# Antibody Fv substitutions against a SKP1 component POZ domain-containing protein

The binder, an antibody Fv, covered several β-strands and neighbouring helices of a SKP1 component POZ domain-containing protein from Carpinus fangiana, a surface mixing hydrophobic side chains with lysines and acids. All structures and effects on binding described here were computed, and none was measured in a laboratory.

Target sequence: MSTKSSLKKITLKSSDGEVFKVDKAIALESPTIKHMIKEDCVDNVIYIPNVSSKILAKVIKYCKKHVKAQSTNPEERTSDDDLSAWA

Starting design: VH: QVQLVQSGPEVKKPGASVKVSCKASGYTVTDSVISWVRQAPGQGLEWLGWILFDNRLTNYAQKFQGRVTMTTDTSTSTASMELRSLRSDDTAVYYCARNMDYEEDEGVEILRFRFDPWGQGTLVTVSS VL: DIQMTQSPVSLSASVGDRVTITCRASQSISSYLNWYQQKPGRAPKLLIYYASTLQTGGPSRFSGRGSETEFSLTISSLQPEDFATYYCQQGGSNPVTFGQGTKLEIK

Predicted starting complex, target first:
């Protein structure tokens, strides 16, 4: 039986109402989300103003890429830097 | 067996409020989402909103924003929907429905919407 | 909001017929489309999810196809218990939206 624990996940709601539950390690790759976790997080929920679900999905994908790259002794990748300006 | 059992029918006058309850059983409610959907006589299905059971995050259809409030009580496994300032065109059968559909991708879960099961429905009649 | 348009709105058919109902989305919903069956006086019942996956316990004569914006539900050999109203529903984004329904009647 493989049961997923919801510990260490942050619930993000985009401006258009999509819900993402994201491992905290991934969420912390975004400095903006990291600050929101410290200041605004109630019941592990953060509302993301003015960011659509399509943009938020790309930000999360970028954050996942950076977490994985750091865990495998990563090289810097700059091709996605536009999304990192928001992250 | 997973079941959603709703409160009984209601008769209300215009301007009143109604609260419909939905008791869940047969599964662990904390990871589930409850949606509310209504159906006017002879009409199709109209979504009102959803609530996450554990943290009470809500999303209401714009048409009902300001008139609807959804709540949960984890200790009784009950979701409730209150619709205020009732009009005759609010006459409908109101359903609760369970959603547990998350798309998972390596540490990210994205809420999707697939309803199973549905409650039996609660007829709300609004008339003078 | 993503509009879901079903065709036809109403359909008469005989037992044994092959029936196809279509559902179109106003923008891409990938494969996040569900089908529900509703009999008079009863709650809707999940029949197909993710465009083509038959719900556990559902009859194998039901199949779903499609992706992006165009989807269909097919009943390969209509049975008496299949006379009902069928709804499609997109499950990929908020707000949740349904098609207007297709009423399948006995001929």
């Amino acid at each position: 039986m493989s049961t997923k624990s919801s510990l260490k996940k942050i619930t993000l709601k985009s401006s258009d109402g999509e819900v993402f539950k994201v491992d905290k390690a991934i969420a912390l790759e975004s400095p903006t989300i990291k600050h929101m976790i410290k200041e605004d997080c109630v019941d592990n929920v953060i509302y993301i103003p003015n960011v659509s679900s399509k943009i938020l999905a790309k930000v999360i994908k970028y954050c996942k890429k950076h977490v994985k790259a750091q865990s495998t002794n990563p090289e810097e990748r700059t091709s996605d830097d536009d999304l990192s300006a928001w992250a | 067996q997973v079941q959603l059992v709703q409160s009984g029918p209601e008769v209300k006058k215009p301007g009143a409020s109604v609260k419909v309850s939905c008791k869940a059983s047969g599964y662990t409610v904390t990871d589930s989402v409850i949606s509310w959907v209504r159906q006017a006589p002879g009409q199709g299905l109209e979504w009102l909103g959803w609530i996450l059971f554990d943290n009470r995050l809500t999303n209401y259809a714009q048409k009902f924003q300001g008139r609807v409030t959804m709540t949960t009580d984890t200790s009784t496994s009950t979701a409730s929907m209150e619709l205020r300032s009732l009009r005759s065109d609010d006459t409908a059968v109101y359903y609760c429905a369970r959603n547990m559909d998350y798309e998972e991708d390596e540490g990210v879960e994205i809420l999707r919407f697939r309803f199973d099961p549905w409650g039996q429905g609660t007829l709300v009649t609004v008339s003078s | 909001d993503i509009q879901m348009t079903q065709s036809p709105v109403s359909l008469s058919a005989s037992v044994g017929d092959r029936v196809t109902i279509t559902c179109r989305a106003s923008q891409s919903i990938s494969s996040y489309l569900n089908w529900y069956q509703q009999k008079p006086g009863r709650a809707p019942k999940l029949l197909i999810y993710y465009a083509s996956t038959l719900q556990t316990g559902g009859p194998s004569r039901f199949s779903g196809r499609g992706s992006e914006t165009e989807f269909s539900l097919t009943i390969s050999s209509l049975q008496p218990e299949d006379f009902a109203t069928y709804y499609c529903q997109q499950g990929g984004s908020n707000p949740v939206t349904f098609g207007q329904g297709t009423k399948l009647e006995i001929k």

Numbering runs sequentially along each chain, not by an antibody scheme. Binder residues carry VH or VL, and unprefixed residues belong to the target. The parent is the best design at the time.

At the start, CDR-H3 paired its backbone with the target strand at V19 and K21, and reached I60 and K64 on a helix. CDR-H2 covered K13, V19, V45 and Y47, while VL N94 in CDR-L3 hydrogen-bonded to the G17 backbone.

Mutant 1. VH L52→V was predicted to be harmful. The CDR-H2 leucine had only grazed K21, but valine made no steady contact, and the salt bridge from VH D54 to K21 also disappeared. The shorter, β-branched side chain may have supported the loop less well.

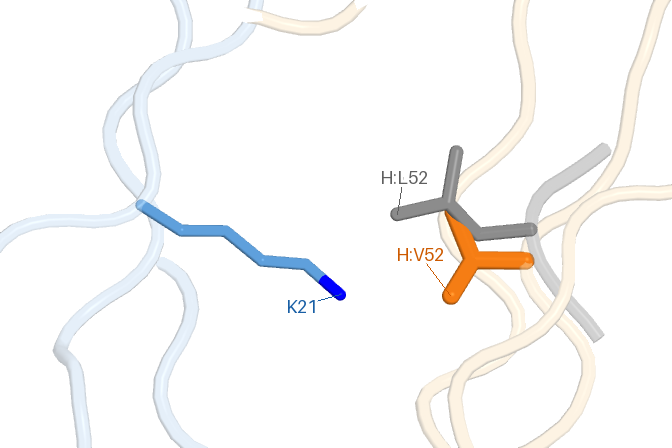
VH L52→V beside K21, with the old side chain in gray, the new one in orange and target residues in blue. Dashes in these pictures mark polar contacts in a single prediction; the text goes by what most predictions agree on, which may be fewer bonds.

Mutant 2. VH L57→N + VH I110→M + VL S93→N gave a far poorer predicted binder, which could not be placed reliably on the target. VH L57 had rested against K13, V45 and Y47, and VH I110 against F20, while VL S93 had no lasting contact. A polar asparagine may have suited the largely hydrophobic patch badly, but no substitution was tested separately.

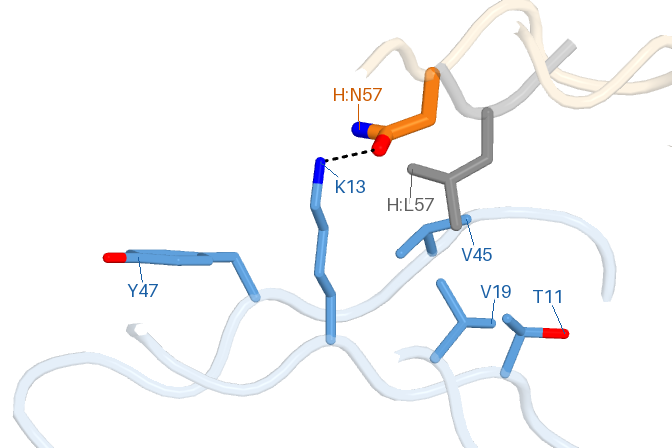
VH L57→N with target T11, K13, V19, V45 and Y47.

Mutant 3. VH L57→V + VH E109→S was predicted to be helpful and became the parent. Valine kept the contact with V45 but gave up K13 and Y47. Serine no longer leaned on K9, yet retained the backbone hydrogen bond to K21, which needs no particular side chain. VH D31 gained a salt bridge to K21. Either substitution could have been responsible for the improvement.

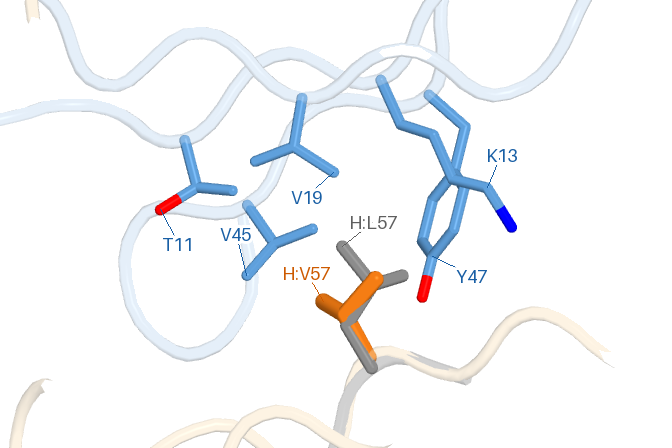
VH L57→V with target T11, K13, V19, V45 and Y47.

Mutant 4. With VH D31→L + VH L52→I + VH Y102→L, predicted binding was much poorer and no dependable complex emerged. All three positions had met K21: VH D31 in CDR-H1 through a salt bridge, VH Y102 by packing, and VH L52 only lightly. Removing both an acid and an aromatic ring probably left that lysine poorly accommodated.

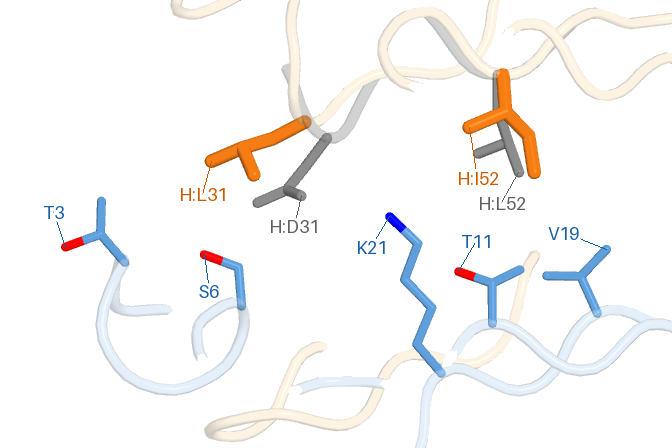
VH L52→I and VH D31→L laid onto the parent's pose, with target T11, V19 and K21.

Mutant 5. VH N59→E + VH I110→E + VL S93→A was predicted to be very harmful, leaving the binding mode uncertain. VH N59 had brushed K13 and G17, VL S93 had brushed E18, and VH I110 had lain against F20. A carboxylate beside that ring and near acidic E18 was a plausible liability, though it was not isolated.

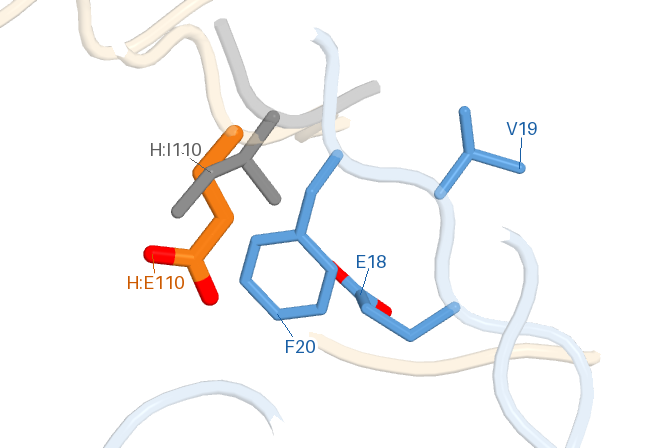
VH I110→E with target E18, V19 and F20.

Mutant 6. VH F113→Y made a better predicted binder and was carried forward. This CDR-H3 phenylalanine had lacked a stable target contact, whereas tyrosine hydrogen-bonded to E18. VL N94 also began to pack against E18. The added hydroxyl apparently supplied a donor for the glutamate while preserving the ring.

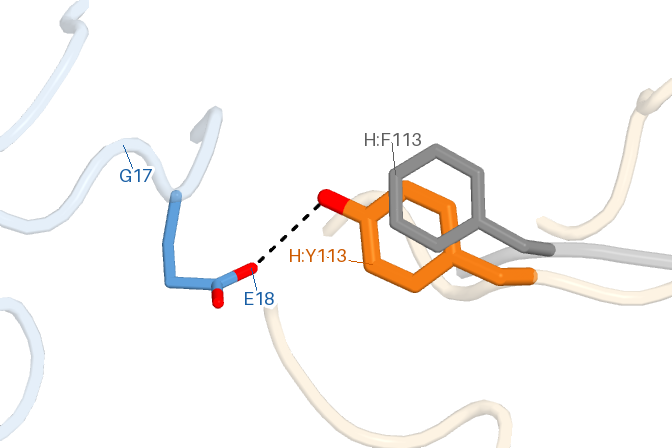
VH F113→Y with target G17 and E18.

Mutant 7. VH L52→Q + VH D54→E + VH T58→W produced a poorer predicted binder. Glutamine still skimmed K21 but lost the leucine's light contacts with T11 and V19. Glutamate, despite keeping the charge, did not maintain the salt bridge to K21. Tryptophan preserved the backbone hydrogen bond to K13. The cost could not be assigned among these CDR-H2 changes.

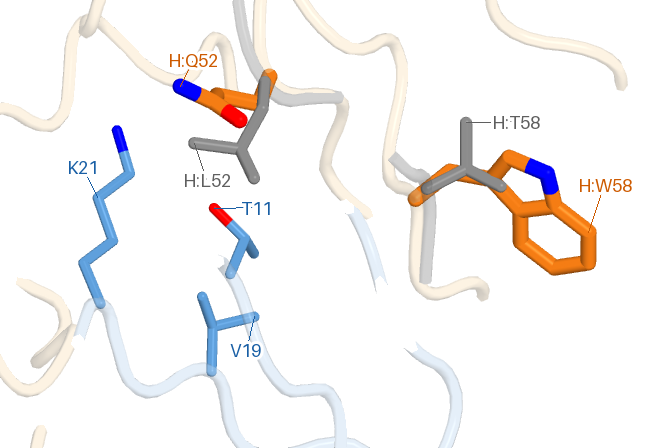
VH T58→W and VH L52→Q with target T11, V19 and K21.

Mutant 8. The combination VH W50→Q + VH N55→I + VH T58→S was predicted to be strongly harmful. Glutamine lost the tryptophan's contact with V19. Isoleucine packed against T11 and V45 but could not repeat the asparagine's hydrogen bond to T11, and serine kept the backbone bond to K13. VH L52 settled against V19, while VL N94 stopped packing on E18. The missing ring and hydrogen bond were both likely contributors.

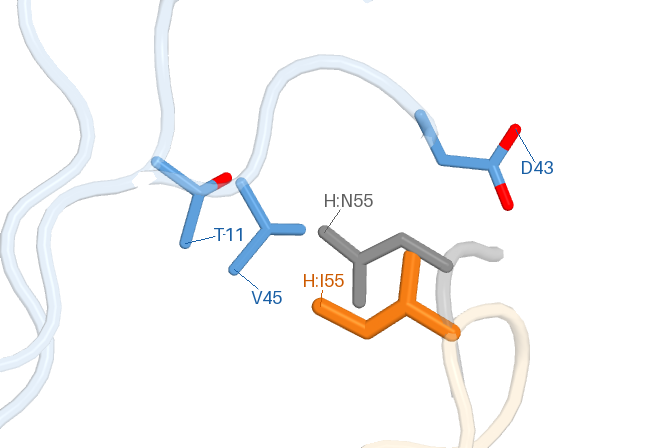
VH N55→I with target T11, D43 and V45.

Mutant 9. VH G107→D + VH Y113→F was a much poorer predicted binder. Glycine had formed a backbone hydrogen bond with D23, whereas aspartate touched I26 and brought like charge close to D23. VH D105 and VH V108 lost their contacts with K64, although new salt bridges joined VH E106 to K64 and VH R112 to E18. The phenylalanine undid the gain of mutant 6, and repulsion at the CDR-H3 tip probably added to the damage.

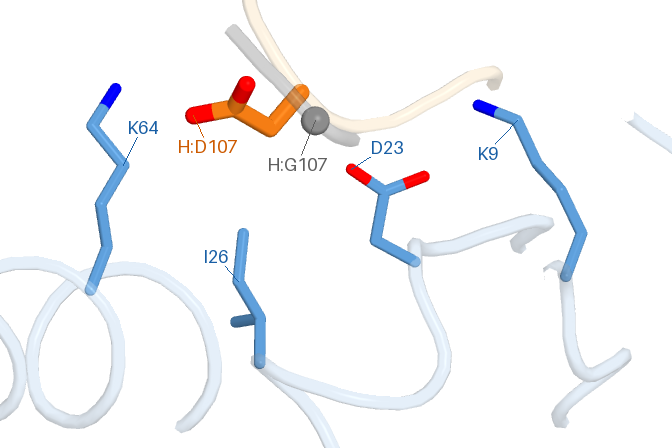
VH G107→D with target K9, D23, I26 and K64.

Mutant 10. VH Y102→W + VH I110→R + VL I29→V was predicted to be helpful, and this mutant became the parent. The larger tryptophan ring covered V19 as well as K21. Arginine stayed against F20, as its long aliphatic stem permits. VL position 29, in CDR-L1, had no steady target contact before or after. The wider ring contact was a reasonable explanation, but the substitutions were only evaluated together.

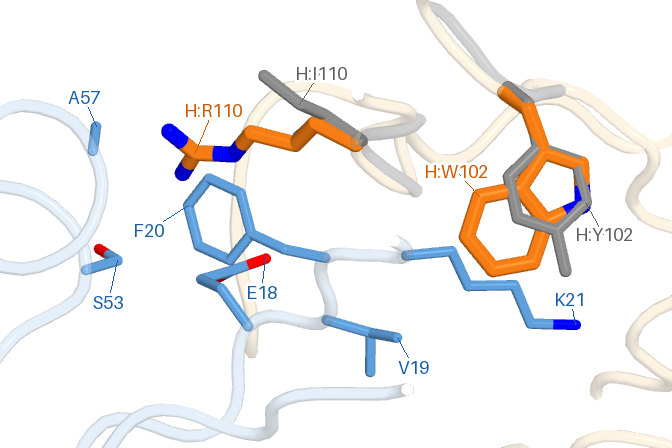
VH I110→R and VH Y102→W with target E18, V19, F20 and K21.

Mutant 11. VH V57→Y was predicted to be harmful. Both side chains packed against V45, so the contacts did not explain the result. The ring added bulk without finding another partner.

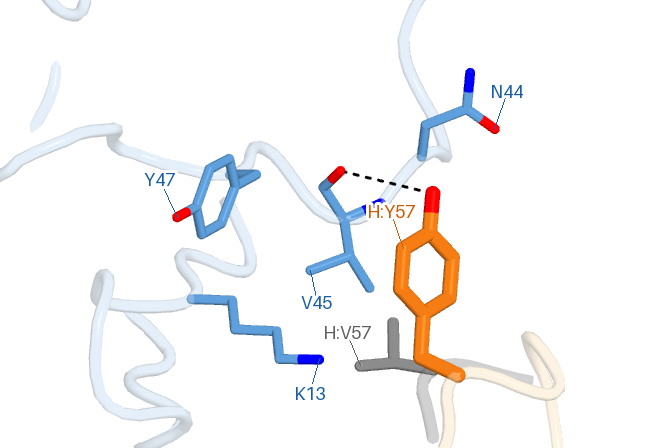
VH V57→Y with target K13, N44, V45 and Y47.

Mutant 12. VH L52→D + VH G107→Y + VL N94→K gave a far poorer predicted binder with no trustworthy placement. Previously, VH L52 had lightly touched V19 and K21, VH G107 had bonded to the D23 backbone, and VL N94 had hydrogen-bonded to G17 and E18. Charge beside V19, crowding at the loop tip or loss of the asparagine's bonds could each have contributed.

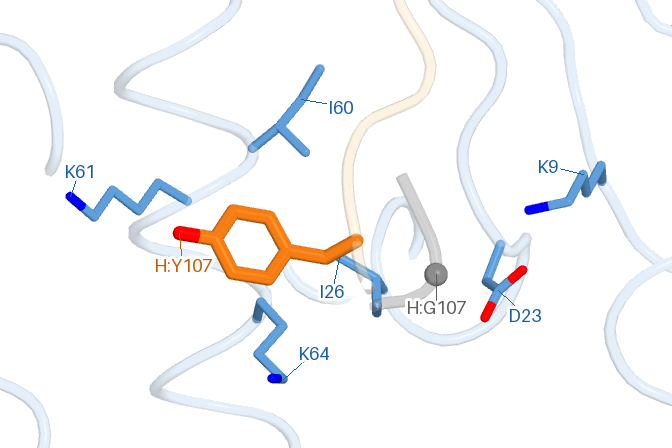
VH G107→Y with target K9, D23, I26, I60 and K64.

Mutant 13. On its own, VH R110→G was predicted to be very harmful. Packing against F20 dwindled to faint contact with V19 and F20. VH E106 lost its backbone hydrogen bond to K64, while VH N59 gained a bond to the G17 backbone. Glycine probably both uncovered F20 and loosened the paired stretch of CDR-H3.

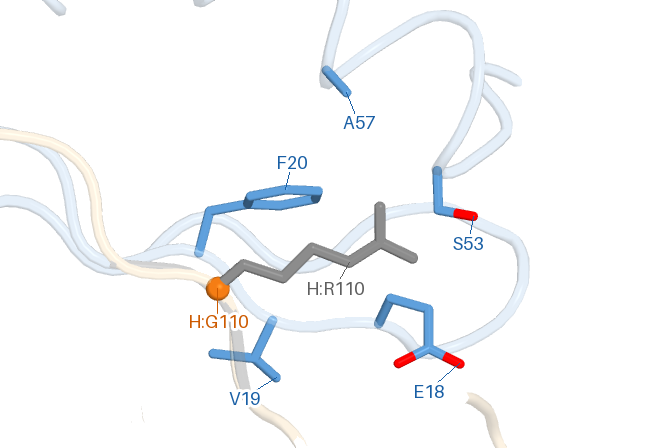
VH R110→G with target E18, V19 and F20.

Mutant 14. VH D54→N was predicted to be harmless but no improvement, so the parent was kept. The neutral amide lost the salt bridge to K21 and made no replacement contact. That bridge seemed dispensable here, perhaps because VH D31 also paired with K21.

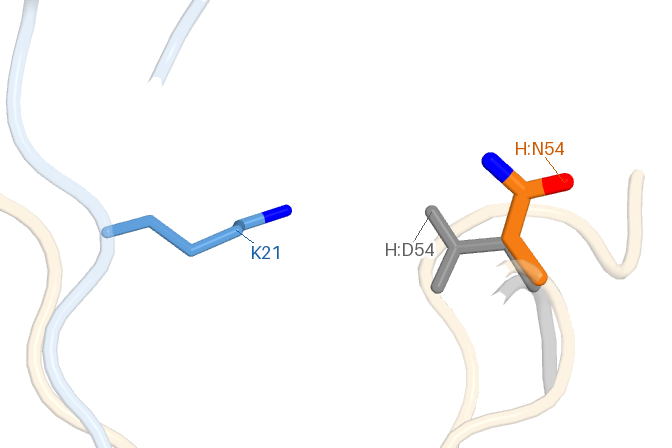
VH D54→N beside target K21.

Mutant 15. VH D54→N + VL N94→K yielded a much poorer predicted binder. The VH D54 salt bridge was again lost. The lysine bonded to the backbones of D16 and G17 but, despite its opposite charge, lost all the asparagine's contacts with E18. VH L111 stopped packing on V19 and VH E106 released K64, while VH N59 gained a bond to G17 and VH E104 a salt bridge to K9. Since VH D54→N alone had made little difference, VL N94→K was the likely cause.

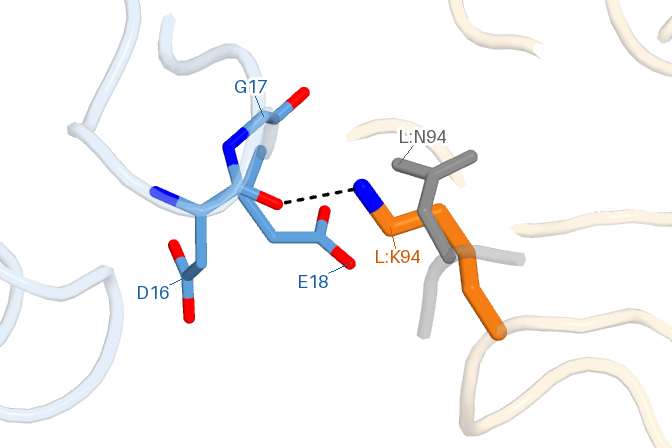
VL N94→K with target D16, G17 and E18.

The best design overall was mutant 10, a far better predicted binder than the start, with a confidently modelled interface. It carried VH L57→V + VH Y102→W + VH E109→S + VH I110→R + VH F113→Y + VL I29→V.

Final design: VH: QVQLVQSGPEVKKPGASVKVSCKASGYTVTDSVISWVRQAPGQGLEWLGWILFDNRVTNYAQKFQGRVTMTTDTSTSTASMELRSLRSDDTAVYYCARNMDWEEDEGVSRLRYRFDPWGQGTLVTVSS VL: DIQMTQSPVSLSASVGDRVTITCRASQSVSSYLNWYQQKPGRAPKLLIYYASTLQTGGPSRFSGRGSETEFSLTISSLQPEDFATYYCQQGGSNPVTFGQGTKLEIK

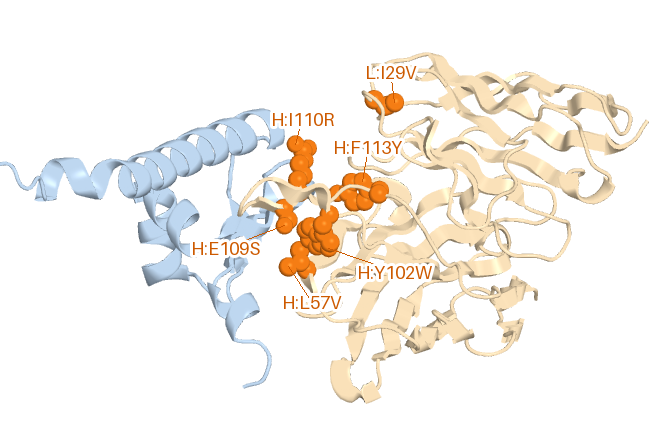
The final complex, with the target in pale blue, the binder in pale orange and side chains that differ from the start as orange spheres.

The predictions favored a binder built around the target strand from G17 to D23. VH G107, VH S109 and VH L111 paired through their backbones with D23, K21 and V19, while VH V108 packed against V22 and I60, and VH D105 paired with K64. Aromatic cover from VH W50 and VH W102 suited V19 and K21, and VH D31 gave that lysine an acidic partner. F20 was covered by isoleucine or arginine at VH 110, and E18 was best served by neutral hydrogen-bonding groups at VH Y113 and VL N94. In CDR-H2, the favored arrangement kept VH L52, the VH N55 bond to T11 and compact VH V57 against V45.

The models disfavored valine at VH 52, tyrosine at VH 57, glycine at VH 110 and probably lysine at VL 94. Replacing VH G107, or putting glutamate or methionine at VH 110, also looked risky, though only in combined mutants. Salt bridges alone were a poor guide to predicted binding: one was lost without cost, and others appeared in much poorer mutants.